Mutating an antibody Fv against a halobacterial plasmid stabilization protein

Target, a plasmid stabilization protein from Halobacteria: MSQVSRRAYLSRSVLAVVGFVGLSGCSGAPEANSGTTETDGETPTATVSVGPDGEFVFTPGTDEPLTITAGTEVTFVWESDNHNIVVGNQPEGANWEGTPGDESELYDEGYTYEHTFDVPGEYHYWCEPHKSVGMIADIVVEA

Starting antibody Fv: VH: QVQLQESGPGLVKPSETLSLTCAVSGHSITKRSHLGWIRQPPGRGLEWIGSIFQLGLTHTNPSLKSRATISVDTSKNQFSLKLNSVTAADTAVYYCARHSEGDLALEYWGQGTLVTVSS VL: DIQLTQSPSFLSASVGDRVTIICRASQGISNLLAWYQQKPGKAPKLLIYAASKLQSGVPSRFSGSGSGTEFTLTISSLQPEDFATYYCQQYFDLPWTFGQGTKVEIK

A model of the two together, with the target as the first chain:
Amino acid sequence: MSQVSRRAYLSRSVLAVVGFVGLSGCSGAPEANSGTTETDGETPTATVSVGPDGEFVFTPGTDEPLTITAGTEVTFVWESDNHNIVVGNQPEGANWEGTPGDESELYDEGYTYEHTFDVPGEYHYWCEPHKSVGMIADIVVEA
Amino acid sequence: QVQLQESGPGLVKPSETLSLTCAVSGHSITKRSHLGWIRQPPGRGLEWIGSIFQLGLTHTNPSLKSRATISVDTSKNQFSLKLNSVTAADTAVYYCARHSEGDLALEYWGQGTLVTVSS
Amino acid sequence: DIQLTQSPSFLSASVGDRVTIICRASQGISNLLAWYQQKPGKAPKLLIYAASKLQSGVPSRFSGSGSGTEFTLTISSLQPEDFATYYCQQYFDLPWTFGQGTKVEIK
Repeated sequence: MSQVSRRAYLSRSVLAVVGFVGLSGCSGAPEANSGTTETDGETPTATVSVGPDGEFVFTPGTDEPLTITAGTEVTFVWESDNHNIVVGNQPEGANWEGTPGDESELYDEGYTYEHTFDVPGEYHYWCEPHKSVGMIADIVVEA
Repeated sequence: QVQLQESGPGLVKPSETLSLTCAVSGHSITKRSHLGWIRQPPGRGLEWIGSIFQLGLTHTNPSLKSRATISVDTSKNQFSLKLNSVTAADTAVYYCARHSEGDLALEYWGQGTLVTVSS
Repeated sequence: DIQLTQSPSFLSASVGDRVTIICRASQGISNLLAWYQQKPGKAPKLLIYAASKLQSGVPSRFSGSGSGTEFTLTISSLQPEDFATYYCQQYFDLPWTFGQGTKVEIK
């Protein structure tokens, strides 16, 4: 009975702020497609919540991909216990290793982890003990 | 107070389908509910049969070789187990359970129901 | 599959004794281990989750410890109502598995 609970869950998803550095520079076009904060000599940044409200999700990432521009520093913030980041598929030339330690090393609420995504492409990752219950996520890095 | 109660036939013939329902009271089944089935053959240990997790994601024990199906009926606040092609080895006490919020330990258990597979 | 082996399988102890039950996992499971108590004819009852966290309503004489591959359930002062079978269970990786149980008798 895979009820429609998935839709209610998705309605609580962060409306993913797609962060793009817009050279169109149009200040008259306020758009929620910005996850990237600045372009004037600073590294663009984004934040991912790990296990918000005790749910087994990355937000953004699980319900909708996090989309960022190459060079964005992403901060992952643990909002509940017993999570890690294990990296699956990633673009050729990328070297994202996920959280420190092996697949059994878990981190608790308050932990932070940062990574700068320089290589455009699609990145697939998960929390190892919670992969099977849907704690899986994607990042799309645009050039 | 969350309470769980199994119901279904106590006797099932070999090769038929074992079918059980778990009624949940004291709380509504939601998209965030994690619900499972565990069994215990008489005088033996516990075996996880399968669980349904957030967004309807379902997993069953590979030892059951896809014979187990778990489903949820939110309008009745119930979830169910079907186990196909049973044999005497499927004779057990069957428990329904709810995984804890924010952690996957089995916090609430039904009282259990014995299902005997016999001709 | 991750196997859990409990030691001992059976023990007999007096009221007031300190009882220790060990659960060993065939591979690392971090702290994602639970302990259950089961009395005859009853469903299991959760005692400890995340290796060391006491479930609400469980007496403080119960405690858990361990991480990785070795875990311990301790009853600091055994009471007559603690006569039961105790199971560990891992929920790190599917399929989730239980130990074979430890039956505790009170002399």

The site lay mainly in target loops. The heavy chain (HC) met target Glu55, Phe56, Ser132 and Val133, while the light chain (LC) covered target Asp81, Asn82, Ser104, Leu106, Glu128 and Pro129. Numbering is sequential along each chain, and residues without an HC or LC label are the target's.

All structures and effects here are model predictions, untested by experiment. Each round was compared with the reference, the best design up to that point.

Round 1 changed HC Thr30 to Ile, HC Gly102 to Met and LC Leu32 to Gly. The threonine had no stable contact, the glycine grazed Gly54 and Phe56, and the leucine lay against Asn82, Leu106 and Pro129. The predicted loss was large. No reliable complex emerged, but removing the leucine side chain plausibly left a cavity.

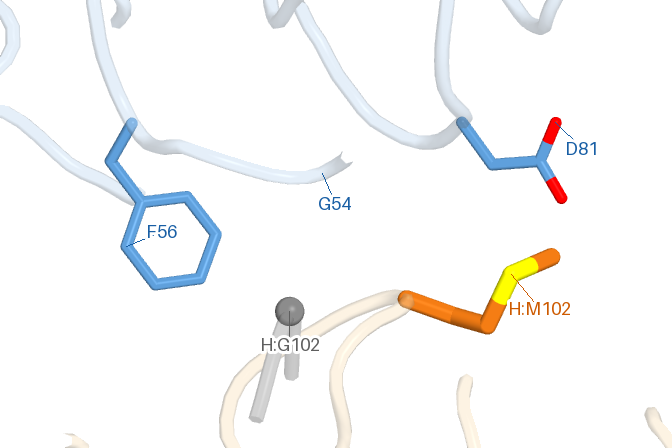
HC Gly102 to Met near target Gly54 and Phe56, with the old side chain gray, the new one orange and target residues blue. Dashes in these pictures mark polar contacts in a single prediction; the text follows the consensus of the predictions, so the two can differ.

Round 2 combined HC Lys31 to Ser, HC Phe53 to Tyr and HC Gln54 to Trp. The lysine had no lasting partner, the phenylalanine touched Val133, and the glutamine hydrogen-bonded to the backbone of Phe56 and Val133. Predicted binding was about unchanged, and the reference stayed. In a shifted pose, tyrosine kept Val133 while tryptophan only brushed Asp63 and Val133. The contacts did not explain why losing the hydrogen bonds was tolerated.

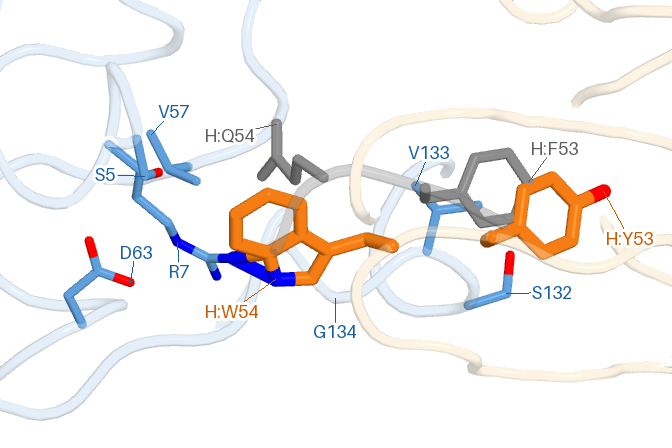
HC Gln54 to Trp and HC Phe53 to Tyr, with target Asp63 and Val133.

Round 3 repeated HC Phe53 to Tyr alongside HC Gln54 to Leu and LC Phe92 to Leu. The LC ring had covered Ser104, Glu128 and Pro129. This set was predicted to weaken binding. The pose moved, HC Leu54 found no stable partner, and LC Leu92 kept only Pro129, suggesting that it was too small to replace the ring.

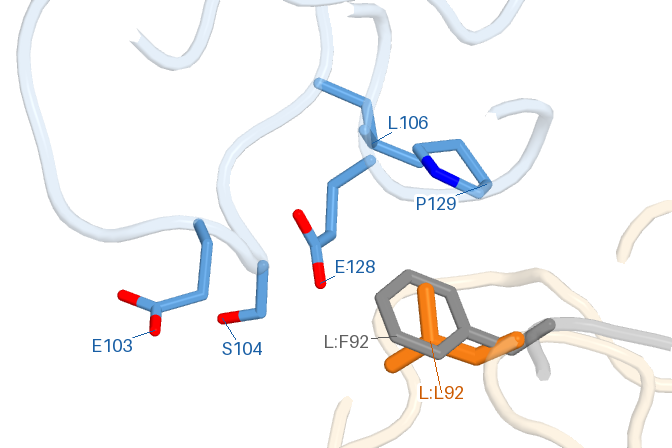
LC Phe92 to Leu, with target Ser104, Glu128 and Pro129.

Round 4 altered that ring alone, mutating LC Phe92 to Tyr. The prediction was essentially neutral, and the mutation was not kept. In a shifted pose, tyrosine hydrogen-bonded to the Glu103 backbone but stopped packing against Glu128, perhaps an even trade.

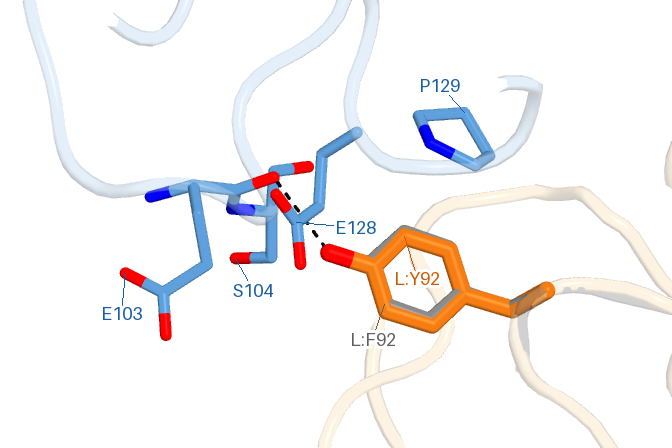
LC Phe92 to Tyr, with target Glu103 and Glu128, the old binder overlaid on the new pose.

Round 5 took HC Phe53 to Leu, HC Leu55 to Asp and HC Leu104 to Ala. The first had touched Val133, the second Arg6 and Tyr9, and the third Phe56 and Val133. A large predicted loss followed, without a dependable pose. Stripping hydrophobic bulk from around Phe56 and Val133 was a likely cause.

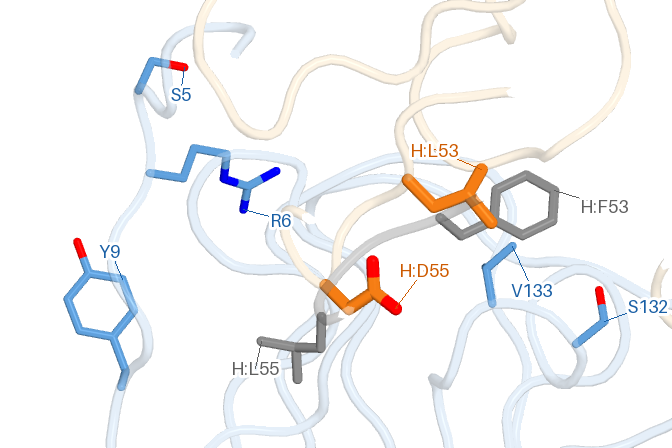
HC Leu55 to Asp and HC Phe53 to Leu, with target Arg6, Tyr9 and Val133.

Round 6 mutated HC Leu57 to Tyr, at a position resting on Val133. This was predicted to strengthen binding, and the variant became the reference. Tyrosine kept Val133 and also reached Gly134, probably because a broad, flat ring can lie against the backbone that glycine leaves exposed.

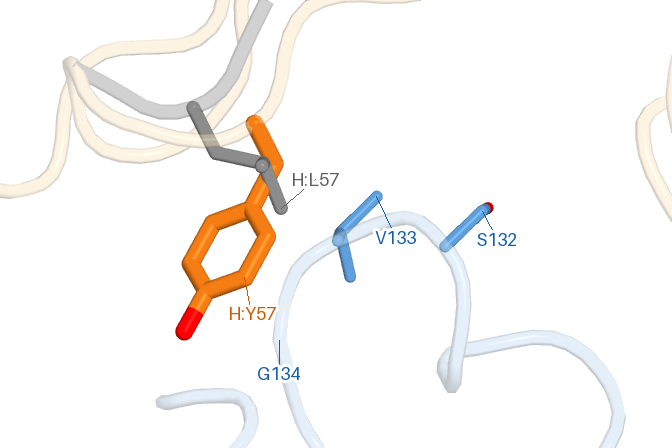
HC Leu57 to Tyr, with target Val133 and Gly134.

Round 7 changed HC Tyr57 to Phe, LC Leu32 to Val and LC Leu94 to Lys. These had contacted, respectively, Val133 and Gly134, the patch around Leu106, and Ser132. Binding was predicted to weaken sharply. With no trustworthy pose, the shorter valine and the newly charged lysine were only suspects.

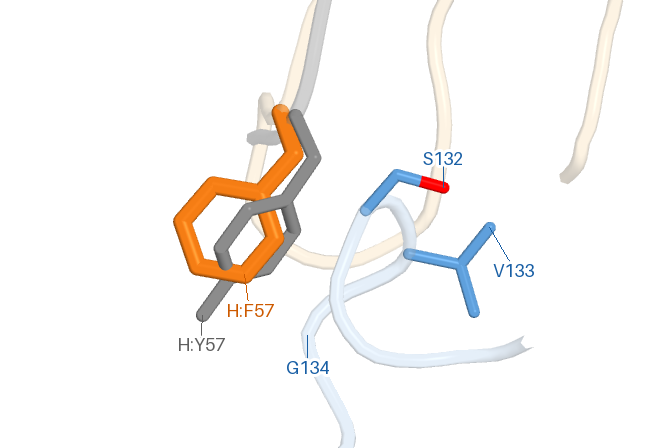
HC Tyr57 to Phe, overlaid on the earlier pose, with target Val133 and Gly134.

Round 8 tried HC Tyr57 to Ile, HC Gly102 to Tyr and LC Ser30 to Gln. The serine had rested on Leu106, the tyrosine on Val133 and Gly134, and the glycine lightly on Gly54 and Phe56. The result was a large predicted loss. Glutamine hydrogen-bonded to Ser104 and the new tyrosine met Asp53 and Gly54, but isoleucine scarcely reached the target and LC Leu32 lost Leu106. The added contacts apparently could not replace that packing.

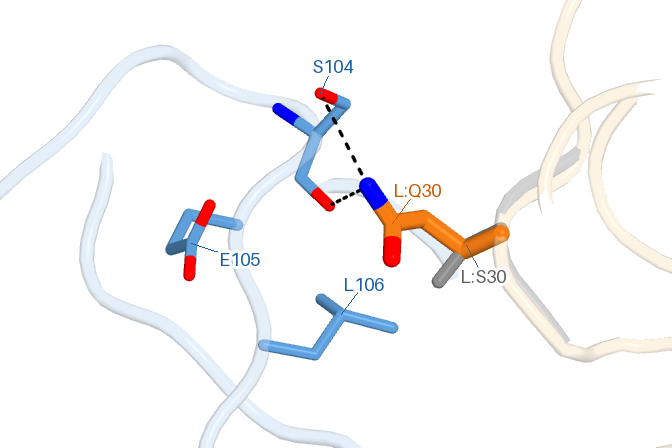
LC Ser30 to Gln, with target Ser104 and Leu106, the old binder overlaid on the new pose.

Round 9 introduced HC His59 to Asn, HC Gly102 to Asn and LC Leu94 to Val. Histidine and leucine had both touched Ser132, the histidine also hydrogen-bonding to its backbone. A predicted gain carried all three into the reference. As the pose shifted, HC Asn59 kept the hydrogen bond, LC Val94 kept Ser132, and HC Asn102 settled against Gly54. Smaller residues around Ser132 may have eased the fit, though no mutation was tested alone.

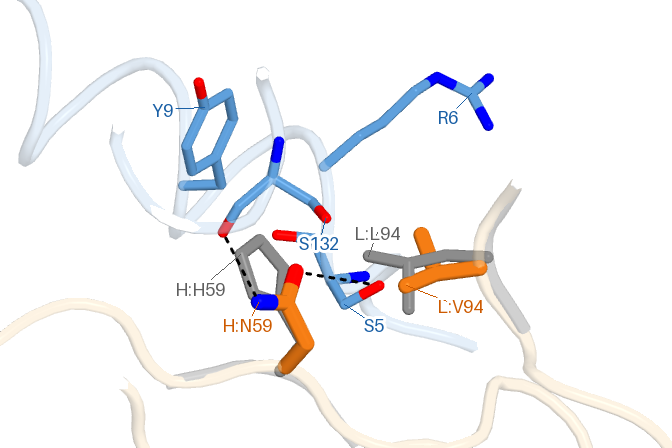
HC His59 to Asn and LC Leu94 to Val, with target Ser132, the old binder overlaid on the new pose.

Round 10 mutated HC Phe53 to Asn, LC Phe92 to Thr and LC Val94 to Thr, at positions facing Val133, the Pro129 patch and Ser132. Predicted binding weakened greatly, and the complex could not be placed reliably. Replacing two rings with small polar groups probably sacrificed too much nonpolar surface.

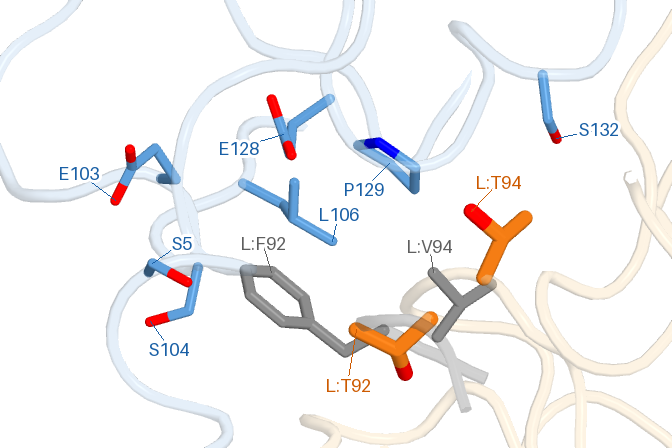
LC Phe92 to Thr and LC Val94 to Thr, with target Pro129 and Ser132.

Round 11 changed HC Leu55 to Lys, HC Ala105 to Lys and LC Trp96 to Tyr. Neither HC residue had a stable contact in the reference, and the tryptophan skimmed Ser132 and Val133. The trio was predicted to strengthen binding and was adopted. HC Lys55 formed salt bridges with Glu55 and Asp63, while the other two made little or no contact and HC Leu104 lost Val133. Charge pairing was the likeliest explanation, although it was not isolated.

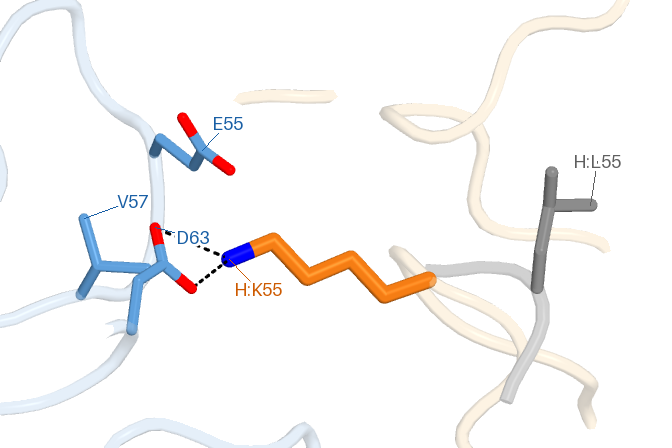
HC Leu55 to Lys, with target Glu55 and Asp63.

Round 12 took LC Phe92 to Lys, LC Asp93 to Tyr and LC Tyr96 to Met. The phenylalanine had spanned the Pro129 patch, while the others grazed Ser132 and Val133, respectively. The predicted loss was large. Lysine bonded to the Ser104 backbone and the new tyrosine met Glu128, but the pose shifted and HC Lys55 lost its bridge to Glu55. Removing the phenylalanine may have unsettled both chains.

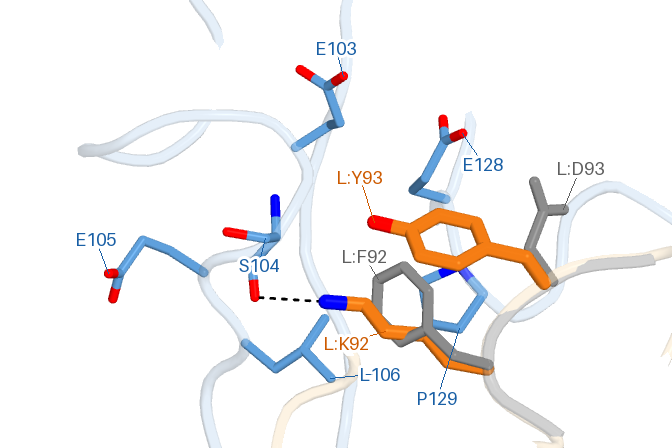
LC Phe92 to Lys and LC Asp93 to Tyr, with target Ser104 and Glu128, the old binder overlaid on the new pose.

Round 13 made one mutation beside Leu106, LC Ser30 to Thr. It was predicted to weaken binding. Threonine kept Leu106 and added Ser104, so the contacts did not explain the result.

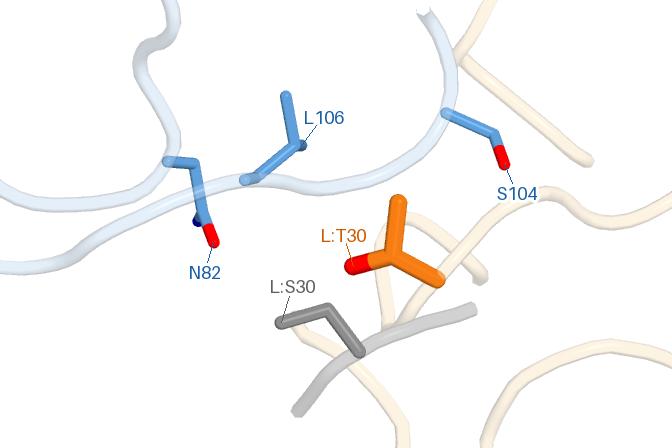
LC Ser30 to Thr, with target Ser104 and Leu106.

Round 14 joined LC Ser30 to Thr with LC Gly28 to Asp and LC Tyr96 to Phe. The glycine had brushed Ser104, and the tyrosine Val133. Again there was a predicted loss. Aspartate and threonine both met Ser104, the new phenylalanine had no stable contact, and LC Phe92 lost Glu128. Given the previous round, the threonine may have been enough to cause it.

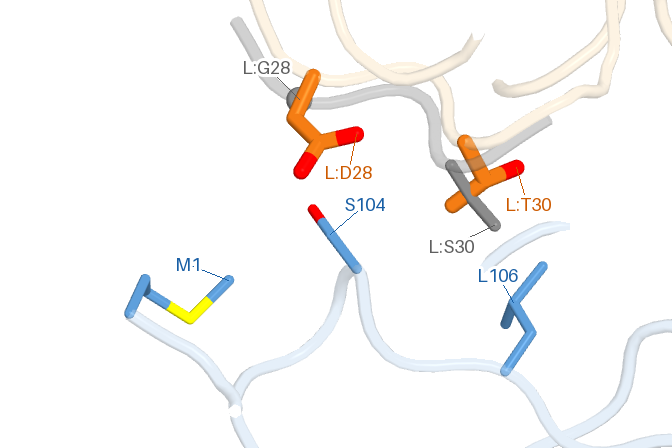
LC Ser30 to Thr and LC Gly28 to Asp, with target Ser104 and Leu106.

Round 15 tested HC Tyr57 to Lys, HC Asp103 to Ile and LC Ser30 to Arg. The aspartate had only skimmed Phe56, whereas the tyrosine covered Val133 and Gly134 and the serine Leu106. Binding was predicted to weaken severely. No reliable pose was found, but long, charged side chains presumably suited those nonpolar partners poorly.

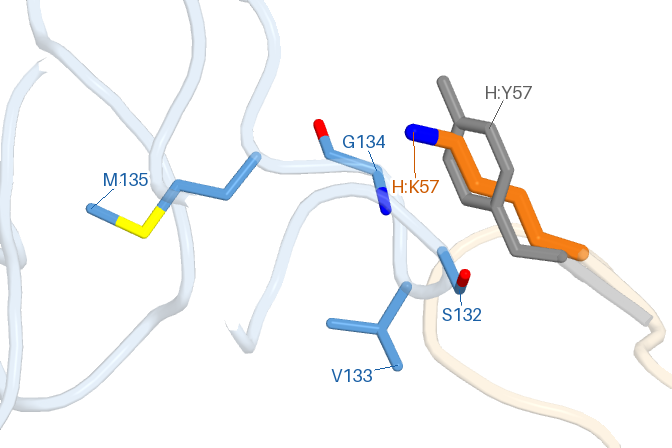
HC Tyr57 to Lys, overlaid on the earlier pose, with target Val133 and Gly134.

Round 16 changed HC Asn59 to Lys, LC Asn31 to Thr and LC Phe92 to Arg. The first had bonded to the Ser132 backbone, the second grazed Asn82, and the third covered the Pro129 patch. A large predicted loss resulted. In a shifted pose, threonine met Ser104, and arginine formed a salt bridge with Glu128 but sat near the positive Lys131. That repulsion, the missing ring and the lost Ser132 hydrogen bond probably outweighed the bridge.

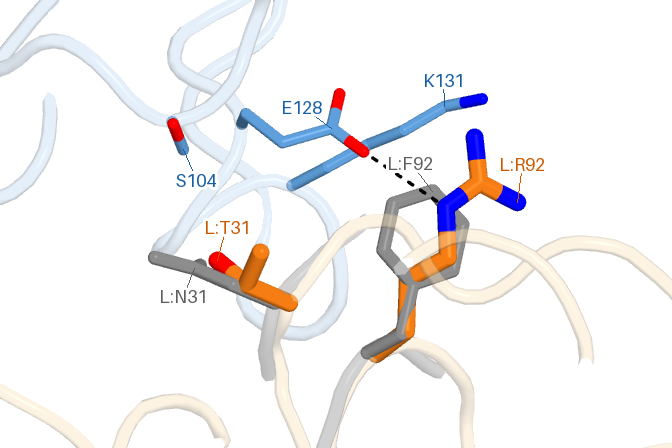
LC Phe92 to Arg and LC Asn31 to Thr, with target Ser104, Glu128 and Lys131, the old binder overlaid on the new pose.

Round 17 combined HC Tyr57 to Phe, HC Leu104 to Ile and LC Phe92 to Leu. Their partners had been Val133 and Gly134, Phe56, and the Pro129 patch. Predicted binding weakened greatly. HC Phe57 retained its packing, but isoleucine left Phe56 for His130 and Val133, LC Leu92 held only Pro129, and LC Lys53 lost its salt bridge to Asp81. Shape seemed to matter even when hydrophobic character was preserved.

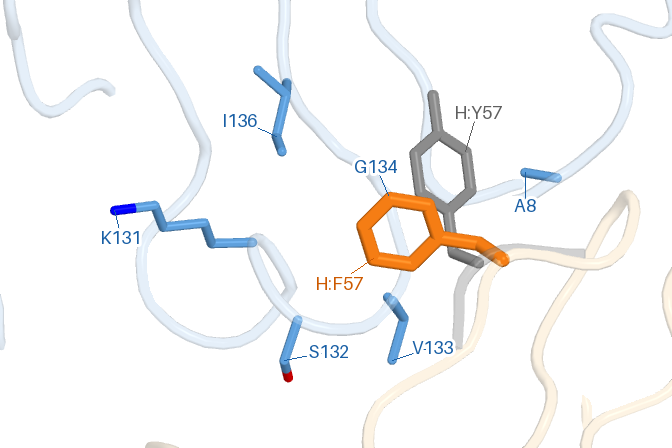
HC Tyr57 to Phe, with target Ser132, Val133 and Gly134, the old binder overlaid on the new pose.

The best design was the reference from round 11, which also carried the mutations of rounds 6 and 9 and showed a large predicted gain over the start.

Its sequence: VH: QVQLQESGPGLVKPSETLSLTCAVSGHSITKRSHLGWIRQPPGRGLEWIGSIFQKGYTNTNPSLKSRATISVDTSKNQFSLKLNSVTAADTAVYYCARHSENDLKLEYWGQGTLVTVSS VL: DIQLTQSPSFLSASVGDRVTIICRASQGISNLLAWYQQKPGKAPKLLIYAASKLQSGVPSRFSGSGSGTEFTLTISSLQPEDFATYYCQQYFDVPYTFGQGTKVEIK

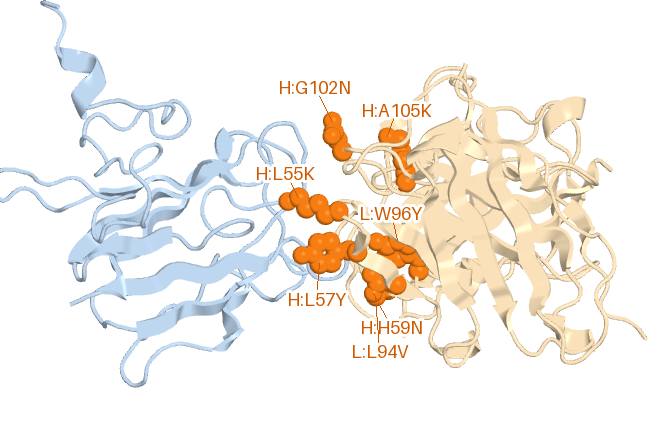
The final complex, with the target pale blue, the binder pale orange and side chains that differ from the start as orange spheres.

The predictions favored aromatic rings on two target patches: tyrosine at HC 57 and a ring at HC 53 around Val133, and phenylalanine or tyrosine at LC 92 over Ser104 and Pro129. They also favored keeping leucine at LC 32 against Leu106 and at HC 104 against Phe56, with a small serine at LC 30. Among polar contacts, the preferred design had HC Lys55 pairing with Glu55 and Asp63, LC Lys53 with Asp81, and HC Asn59 bonding to the Ser132 backbone. Although most evidence came from combined mutations, the predictions argued against shrinking the leucines at LC 32 and HC 104, replacing the rings with aliphatic, small polar or charged side chains, or enlarging LC Ser30, even when new contacts appeared.